# Reading the interface of a phosphatase minibinder

The target is a phosphotyrosine protein phosphatase I domain-containing protein, possibly just one domain of it: MIKGTRNQLGNVSNRFQTNTKRILAVCSAGLLRSPTTANVLHKEFGFNTRACGSCKEFALIPISEALILWADEIVFVNHDNWFDLDEEEQNLIRDSEITVRILDIPDEHCWGEPDLEKEILSQWKSNKAATNL

The starting binder is a helical miniprotein of 71 residues: GRAAILAKYADKLSKGANERLEQLLDIVEAQPDYDEMLRKLDFWRKKYSKKGRKQAEYVVEAAIDYVRDNQ

The two are predicted to dock like this:
Amino acid sequence: MIKGTRNQLGNVSNRFQTNTKRILAVCSAGLLRSPTTANVLHKEFGFNTRACGSCKEFALIPISEALILWADEIVFVNHDNWFDLDEEEQNLIRDSEITVRILDIPDEHCWGEPDLEKEILSQWKSNKAATNL
Amino acid sequence: GRAAILAKYADKLSKGANERLEQLLDIVEAQPDYDEMLRKLDFWRKKYSKKGRKQAEYVVEAAIDYVRDNQ
């Protein structure tokens, strides 16, 4: 199956760009937690979602200034992912009108467990958007 | 292709891990640099192997096999 254009790189849940709220999901590797977050938020709410990783050297799709500036909201799956960002990226987020949510989904979360999507949704819904970090 | 990789790993992976593999293959298919993708995937495979995370290790191995089959 042929997938995606350049605009769909790292966005496993949104093959067609729309003029809707743009959410960037961030985990460490960009392998599991952030793609699942992007997919579930797209499925449940219709958001335009992308996924990336905060491990700059080894993430499949590393977070970048282009991804940050694309987003209306950034969801970090864990506090460690925020702290992985360098000072320039953190300042860019602080200085922009980007909504930030930080979840508590640890890296050891089971790859095979069906509850990952439920846990992400539960935390995202109950999490207050941070306005200052 | 994708069907062959999914079939090869179907019995090694839980249902949830198979769904996560499909997500990962969507990402991998979109990447233009296969050598760079293999380097990154191999790093995480080794990390999951050292941590004893067998399901994650299998998912990443499947993605590596997929990339190699499509070079």

Much of the target's site consists of loops. One carries Ala29, Leu31 and Leu32, another runs from Cys55 through Phe58 and Leu60 to Pro62, and a third sets Trp111 among acidic residues such as Asp107 and Glu113. Target helices contribute Pro35, Thr36, Asn39 and Glu117. The binder meets this surface mainly with helices 2, 3 and 4.

All structures here are computed, so every effect on binding is a prediction rather than a measurement. Each step adds mutations to the reference, the best design so far, and they carry forward only if binding is predicted to improve.

## Step 1: Ala30→Val + Lys40→Val

This pair is predicted to impair binding. Binder position 30 has no stable contact before or after. On helix 3, Val40 still rests against target Phe58 and Ala59 but lacks the lysine's hydrogen bond to the Ala59 backbone. Valine's side chain cannot donate such a bond, which may explain the cost.

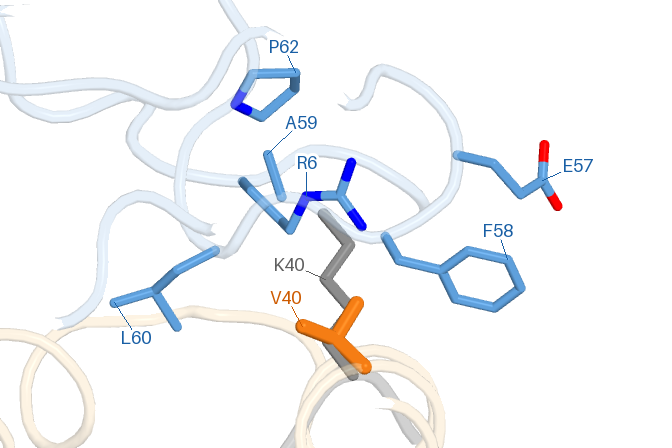
Binder Lys40→Val near target Phe58, Ala59 and Leu60, with the old side chain gray, the new one orange and target residues blue. The close-ups each come from a single predicted structure, whose polar contacts are dashed; the discussion ignores those that don't recur across predictions.

## Step 2: Ala30→Glu + Arg53→Pro

Predicted binding is essentially unchanged, so the reference stays. Binder Glu30 only grazes target Arg6. In the loop after helix 3, proline gives up most of arginine's packing against target Glu108, suggesting that this contact contributes little here.

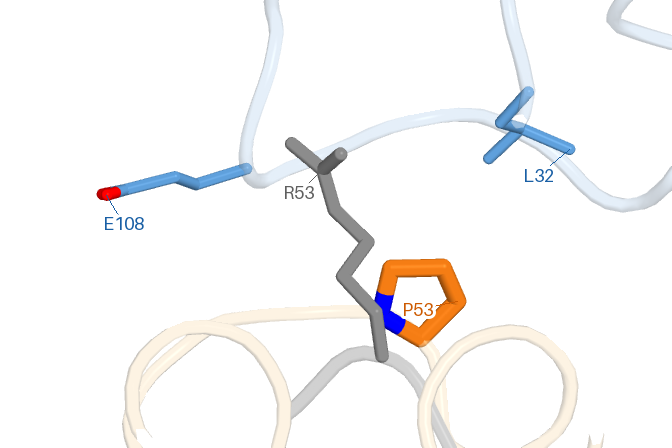
Binder Arg53→Pro with target Leu32 and Glu108, the old binder overlaid on the new pose.

## Step 3: Leu41→Phe + Trp44→Leu

Together, these mutations are predicted to diminish binding sharply. In the reference's helix 3, Leu41 meets target Leu60, while Trp44 spans target Ala29, Leu31, Cys55 and Phe58 and hydrogen-bonds to the Phe58 backbone. The mutant cannot be placed reliably, so its contacts are unknown.

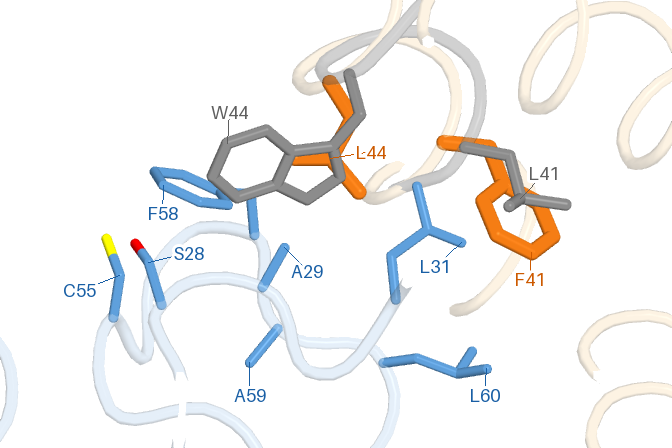
Binder Leu41→Phe + Trp44→Leu with target Ala29, Leu31, Phe58 and Leu60.

## Step 4: Ala30→Trp + Trp44→Leu

The combination is predicted to impair binding severely. Binder Trp30 reaches target Arg6 and Gln8, and the pose shifts. Leu44 retains packing against only target Ala29 and Phe58, without the hydrogen bond. Leucine lacks tryptophan's broad ring and NH donor, a plausible weakness in both this step and the previous one.

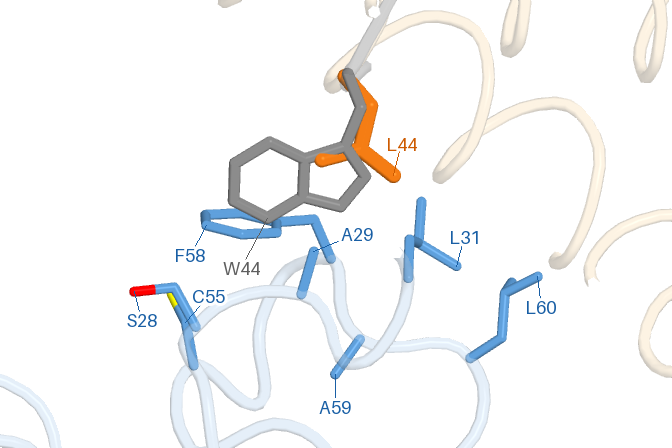
Binder Trp44→Leu with target Ala29, Leu31, Cys55 and Phe58.

## Step 5: Glu29→Arg + Tyr48→Trp

These changes are predicted to leave binding about the same and are set aside. Binder position 29 loses a faint contact with target Lys3. On helix 3, Trp48 keeps target Leu31 but trades Trp111 for Ala29 and Leu32, perhaps an even exchange of nonpolar surface.

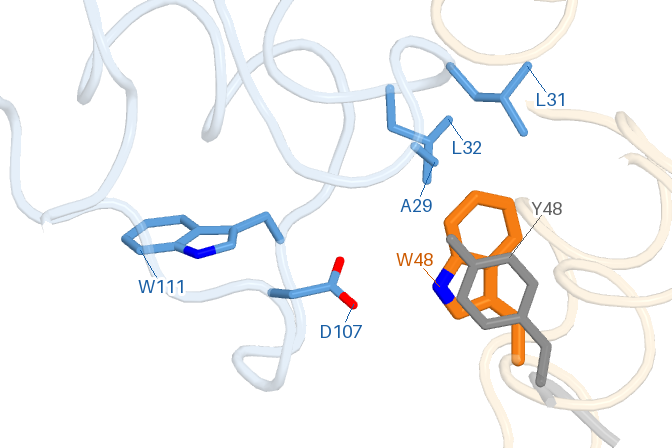
Binder Tyr48→Trp with target Ala29, Leu31, Leu32 and Trp111.

## Step 6: Glu19→Gln + Asp69→Ala

This pair is predicted to improve binding, and the design becomes the reference. Neither position, on helices 2 and 4, holds a steady target contact before or after. Elsewhere, binder Ala17 gains a backbone hydrogen bond with target Trp111, and binder Arg20 reaches the target's Glu113 backbone and Leu116. Removing negative charge may ease the approach to this acidic region, though the effect is indirect and neither mutation is tested alone.

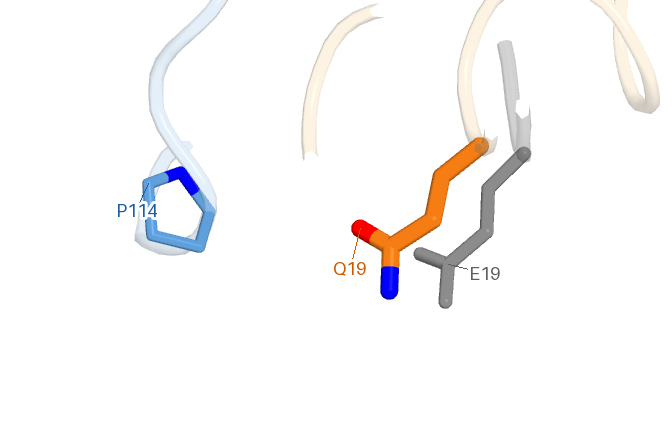
Binder Glu19→Gln with target Pro114.

## Step 7: Gln23→Thr + Ala30→Gly

The two helix 2 mutations are predicted to boost binding, and both join the reference. Binder Gln23 hydrogen-bonds to target Thr36, whereas Thr23 lies against Pro35, whose ring may suit a compact side chain with a methyl group. Gly30, like alanine, makes no lasting contact, and binder Gln55 gains packing against target Trp111. The credit belongs to the pair.

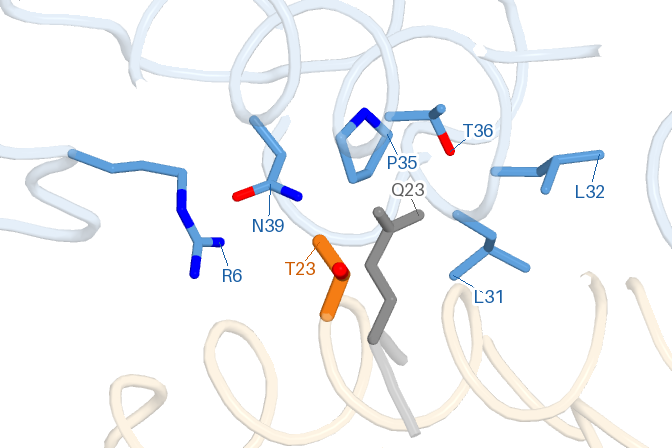
Binder Gln23→Thr with target Pro35, Thr36 and Asn39.

## Step 8: Leu24→Ile + Tyr66→Phe

These substitutions are predicted to diminish binding greatly. On helix 2, Ile24 touches target Leu31 as leucine does, and binder position 66 stays out of contact. However, binder Arg20 loses the hydrogen bonds it makes in the reference to the backbone of target Cys110, Trp111 and Glu113. Altered packing may displace the arginine, but the mutated residues' own contacts do not explain the result.

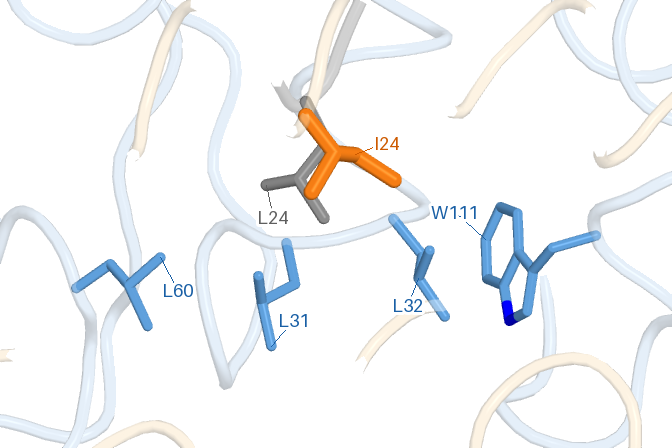
Binder Leu24→Ile with target Leu31, Leu32, Leu60 and Trp111.

## Step 9: Ala17→Arg + Leu24→Trp

Enlarging both helix 2 residues is predicted to impair binding substantially. Binder Arg17 gains a salt bridge to target Glu113, and Trp24 extends beyond target Leu31 to Leu60 and Trp111. Yet the binder shifts, and its Arg20 again loses those backbone hydrogen bonds. The added contacts apparently cannot make up for the disturbance.

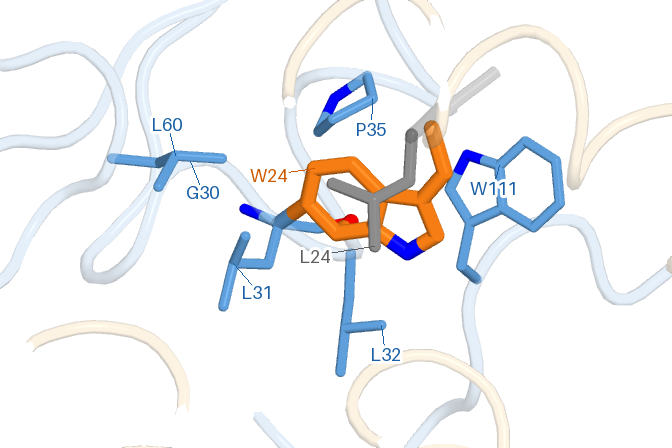
Binder Leu24→Trp with target Leu31, Leu60 and Trp111.

## Step 10: Arg20→Gln + Ile27→Lys

This helix 2 pair is predicted to diminish binding. Binder Gln20 hydrogen-bonds to the backbone of target Gly112 but gives up arginine's backbone network and its salt bridge to target Glu117. Lys27 exchanges isoleucine's packing against target Pro35, Leu60 and Ile61 for a bond to the Ala51 backbone. Either loss could matter.

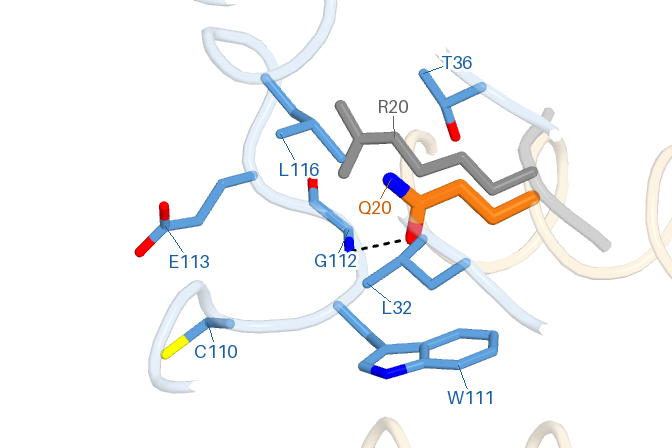
Binder Arg20→Gln with target Cys110, Trp111, Gly112 and Glu113.

## Step 11: Arg39→Lys + Tyr48→Met

Changing these helix 3 residues is predicted to impair binding markedly. Binder Lys39 loses arginine's hydrogen bond to the backbone of target Glu57, and Met48 loses tyrosine's light contacts around target Leu31 and Trp111. Binder Lys40 also releases the backbone of target Leu60, so the helix may be less firmly seated.

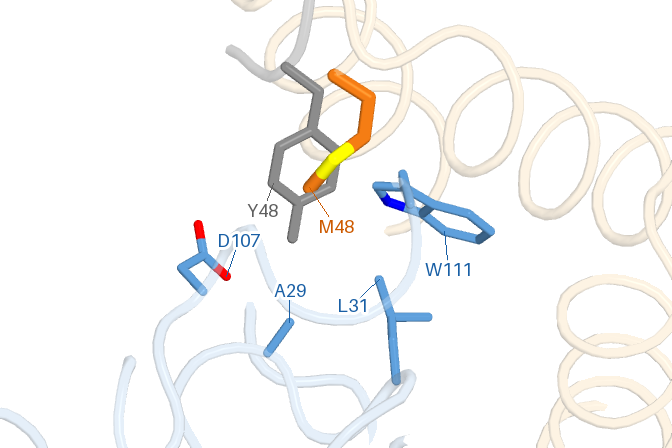
Binder Tyr48→Met with target Ala29, Leu31, Asp107 and Trp111.

## Step 12: Thr23→Glu + Arg39→Lys

Here the mutations are predicted to diminish binding strongly. Binder Glu23 swaps packing against target Pro35 for a hydrogen bond to Asn39. Binder Lys39 leans on target Phe58 but again misses Glu57, suggesting that charge alone cannot replace arginine's geometry. Binder Arg20 also loses its bonds to the target backbone.

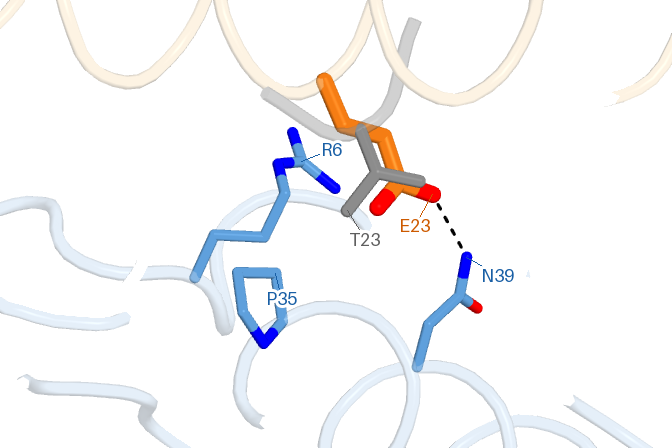
Binder Thr23→Glu with target Arg6, Pro35 and Asn39.

## Step 13: Arg20→Leu + Ala56→Tyr

The pair is predicted to impair binding greatly. Binder Leu20 keeps only target Leu32, since its hydrocarbon side chain cannot form arginine's polar bonds. On helix 4, Tyr56 meets target Leu32 instead of Trp111, and the pose moves, possibly because the ring cannot fit where alanine sits.

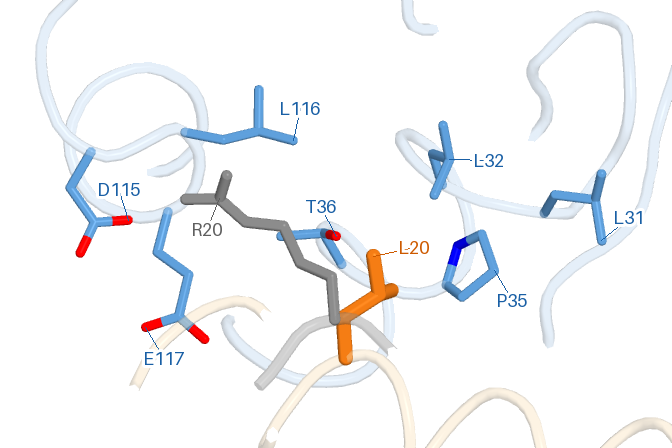
Binder Arg20→Leu with target Leu32, Leu116 and Glu117.

## Step 14: Ser14→Asn + Ile27→Ser

These mutations are predicted to diminish binding. In a binder loop, Asn14 turns a glancing contact with target Gly112 into a hydrogen bond to its backbone. Small, polar Ser27 merely brushes target Pro35 and Leu60, and the lost hydrophobic packing probably outweighs that gain.

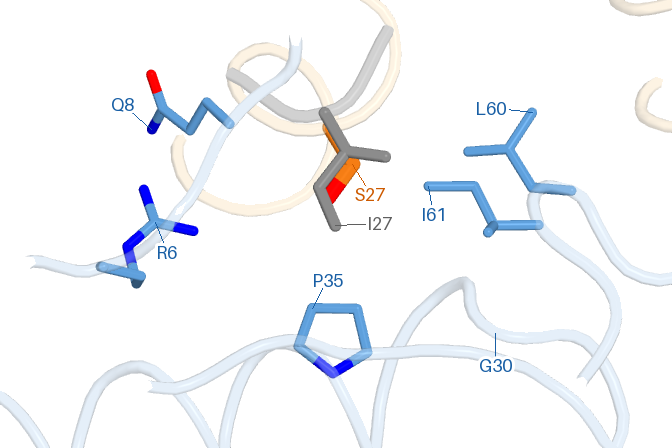
Binder Ile27→Ser with target Pro35, Leu60 and Ile61.

## Step 15: Leu24→Phe + Asp26→Glu

In combination, the changes are predicted to impair binding severely. Binder Phe24 keeps target Leu31 and adds Leu60, while binder position 26 remains unengaged. Binder Arg20 loses its hold on target Leu32 and the Cys110 and Trp111 backbone. Every replacement of Leu24 has coincided with disruption at Arg20, hinting that leucine's shape helps position it.

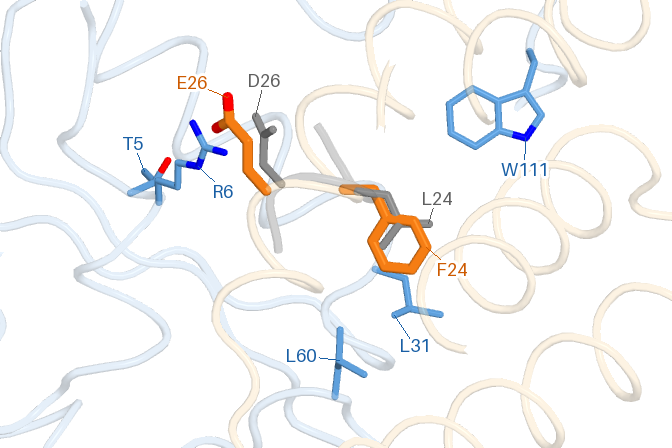
Binder Leu24→Phe + Asp26→Glu with target Arg6, Leu31, Leu60 and Trp111.

## Step 16: Ile27→Trp + Gln55→Asn

This step is predicted to diminish binding sharply. Binder Trp27 spreads to target Phe16, Arg50 and Ala51 but leaves Leu60, which also loses its hydrogen bond from binder Lys40. The shorter Asn55 on helix 4 retains target Trp111 but not Gly112. The bulky ring may gain surface at the expense of fit.

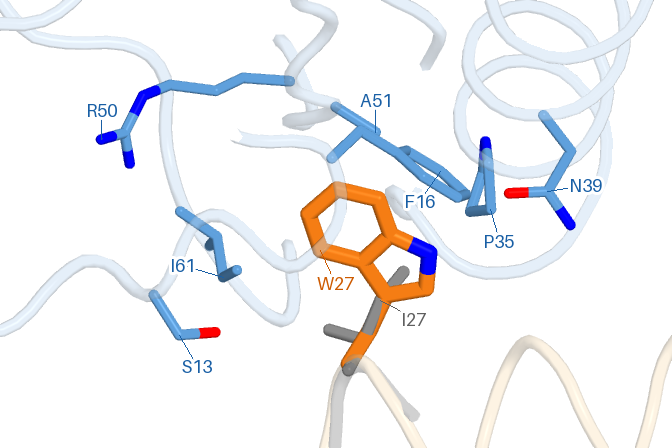
Binder Ile27→Trp with target Phe16, Pro35, Arg50 and Ile61.

## Step 17: Asp26→Gln + Trp44→Met

These substitutions are predicted to impair binding substantially. No trustworthy pose emerges, so new contacts cannot be read. Binder Asp26 has no steady partner in the reference, making the loss of Trp44's rigid ring and hydrogen bond the likelier cause.

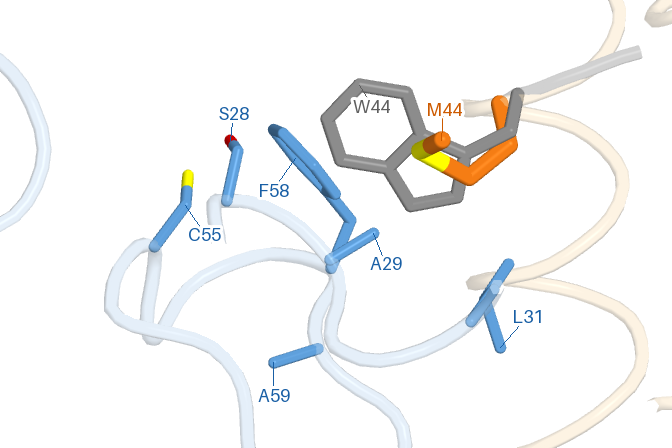
Binder Trp44→Met with target Ala29, Leu31, Cys55 and Phe58.

## The resulting design

The best design comes from step 7. It carries Glu19→Gln + Gln23→Thr + Ala30→Gly + Asp69→Ala, which together are predicted to improve binding over the start, and its interface is modeled with confidence.

Its sequence is: GRAAILAKYADKLSKGANQRLETLLDIVEGQPDYDEMLRKLDFWRKKYSKKGRKQAEYVVEAAIDYVRANQ

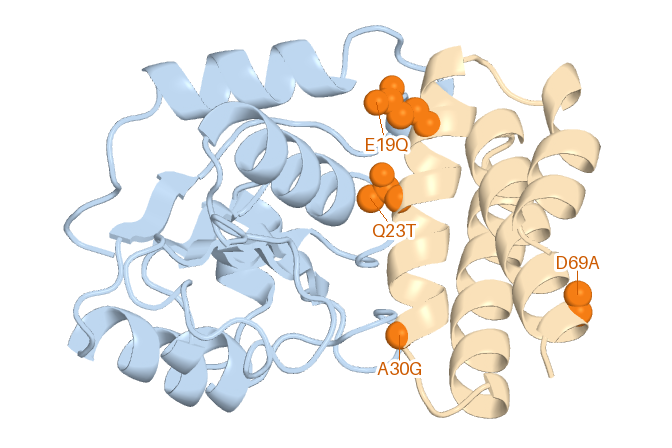
The final complex, with the target pale blue, the binder pale orange and side chains that differ from the start as orange spheres.

## What this target wants from a binder

Because the mutations come in pairs, lessons about single positions are inferences. On binder helix 2, the predictions favor Arg20, whose long, charged side chain bonds to the backbone of the target's Trp111 loop and pairs with Glu117. Beside it they favor compact Thr23 against target Pro35, Leu24 against target Leu31, and medium-sized, hydrophobic Ile27 against target Pro35, Leu60 and Ile61.

On helix 3, they favor Trp44 as a broad aromatic anchor, with Arg39 and Lys40 hydrogen-bonding to the target backbone from Glu57 to Leu60. On helix 4, Gln55, small Ala56 and Val59 cover target Trp111. Less negative charge outside the interface may also help.

The predictions argue against replacing binder Arg20 or Trp44, reshaping Leu24, shortening Arg39 or Lys40, or making position 27 polar or bulky. They favor preserving these contacts over adding new ones that disturb them.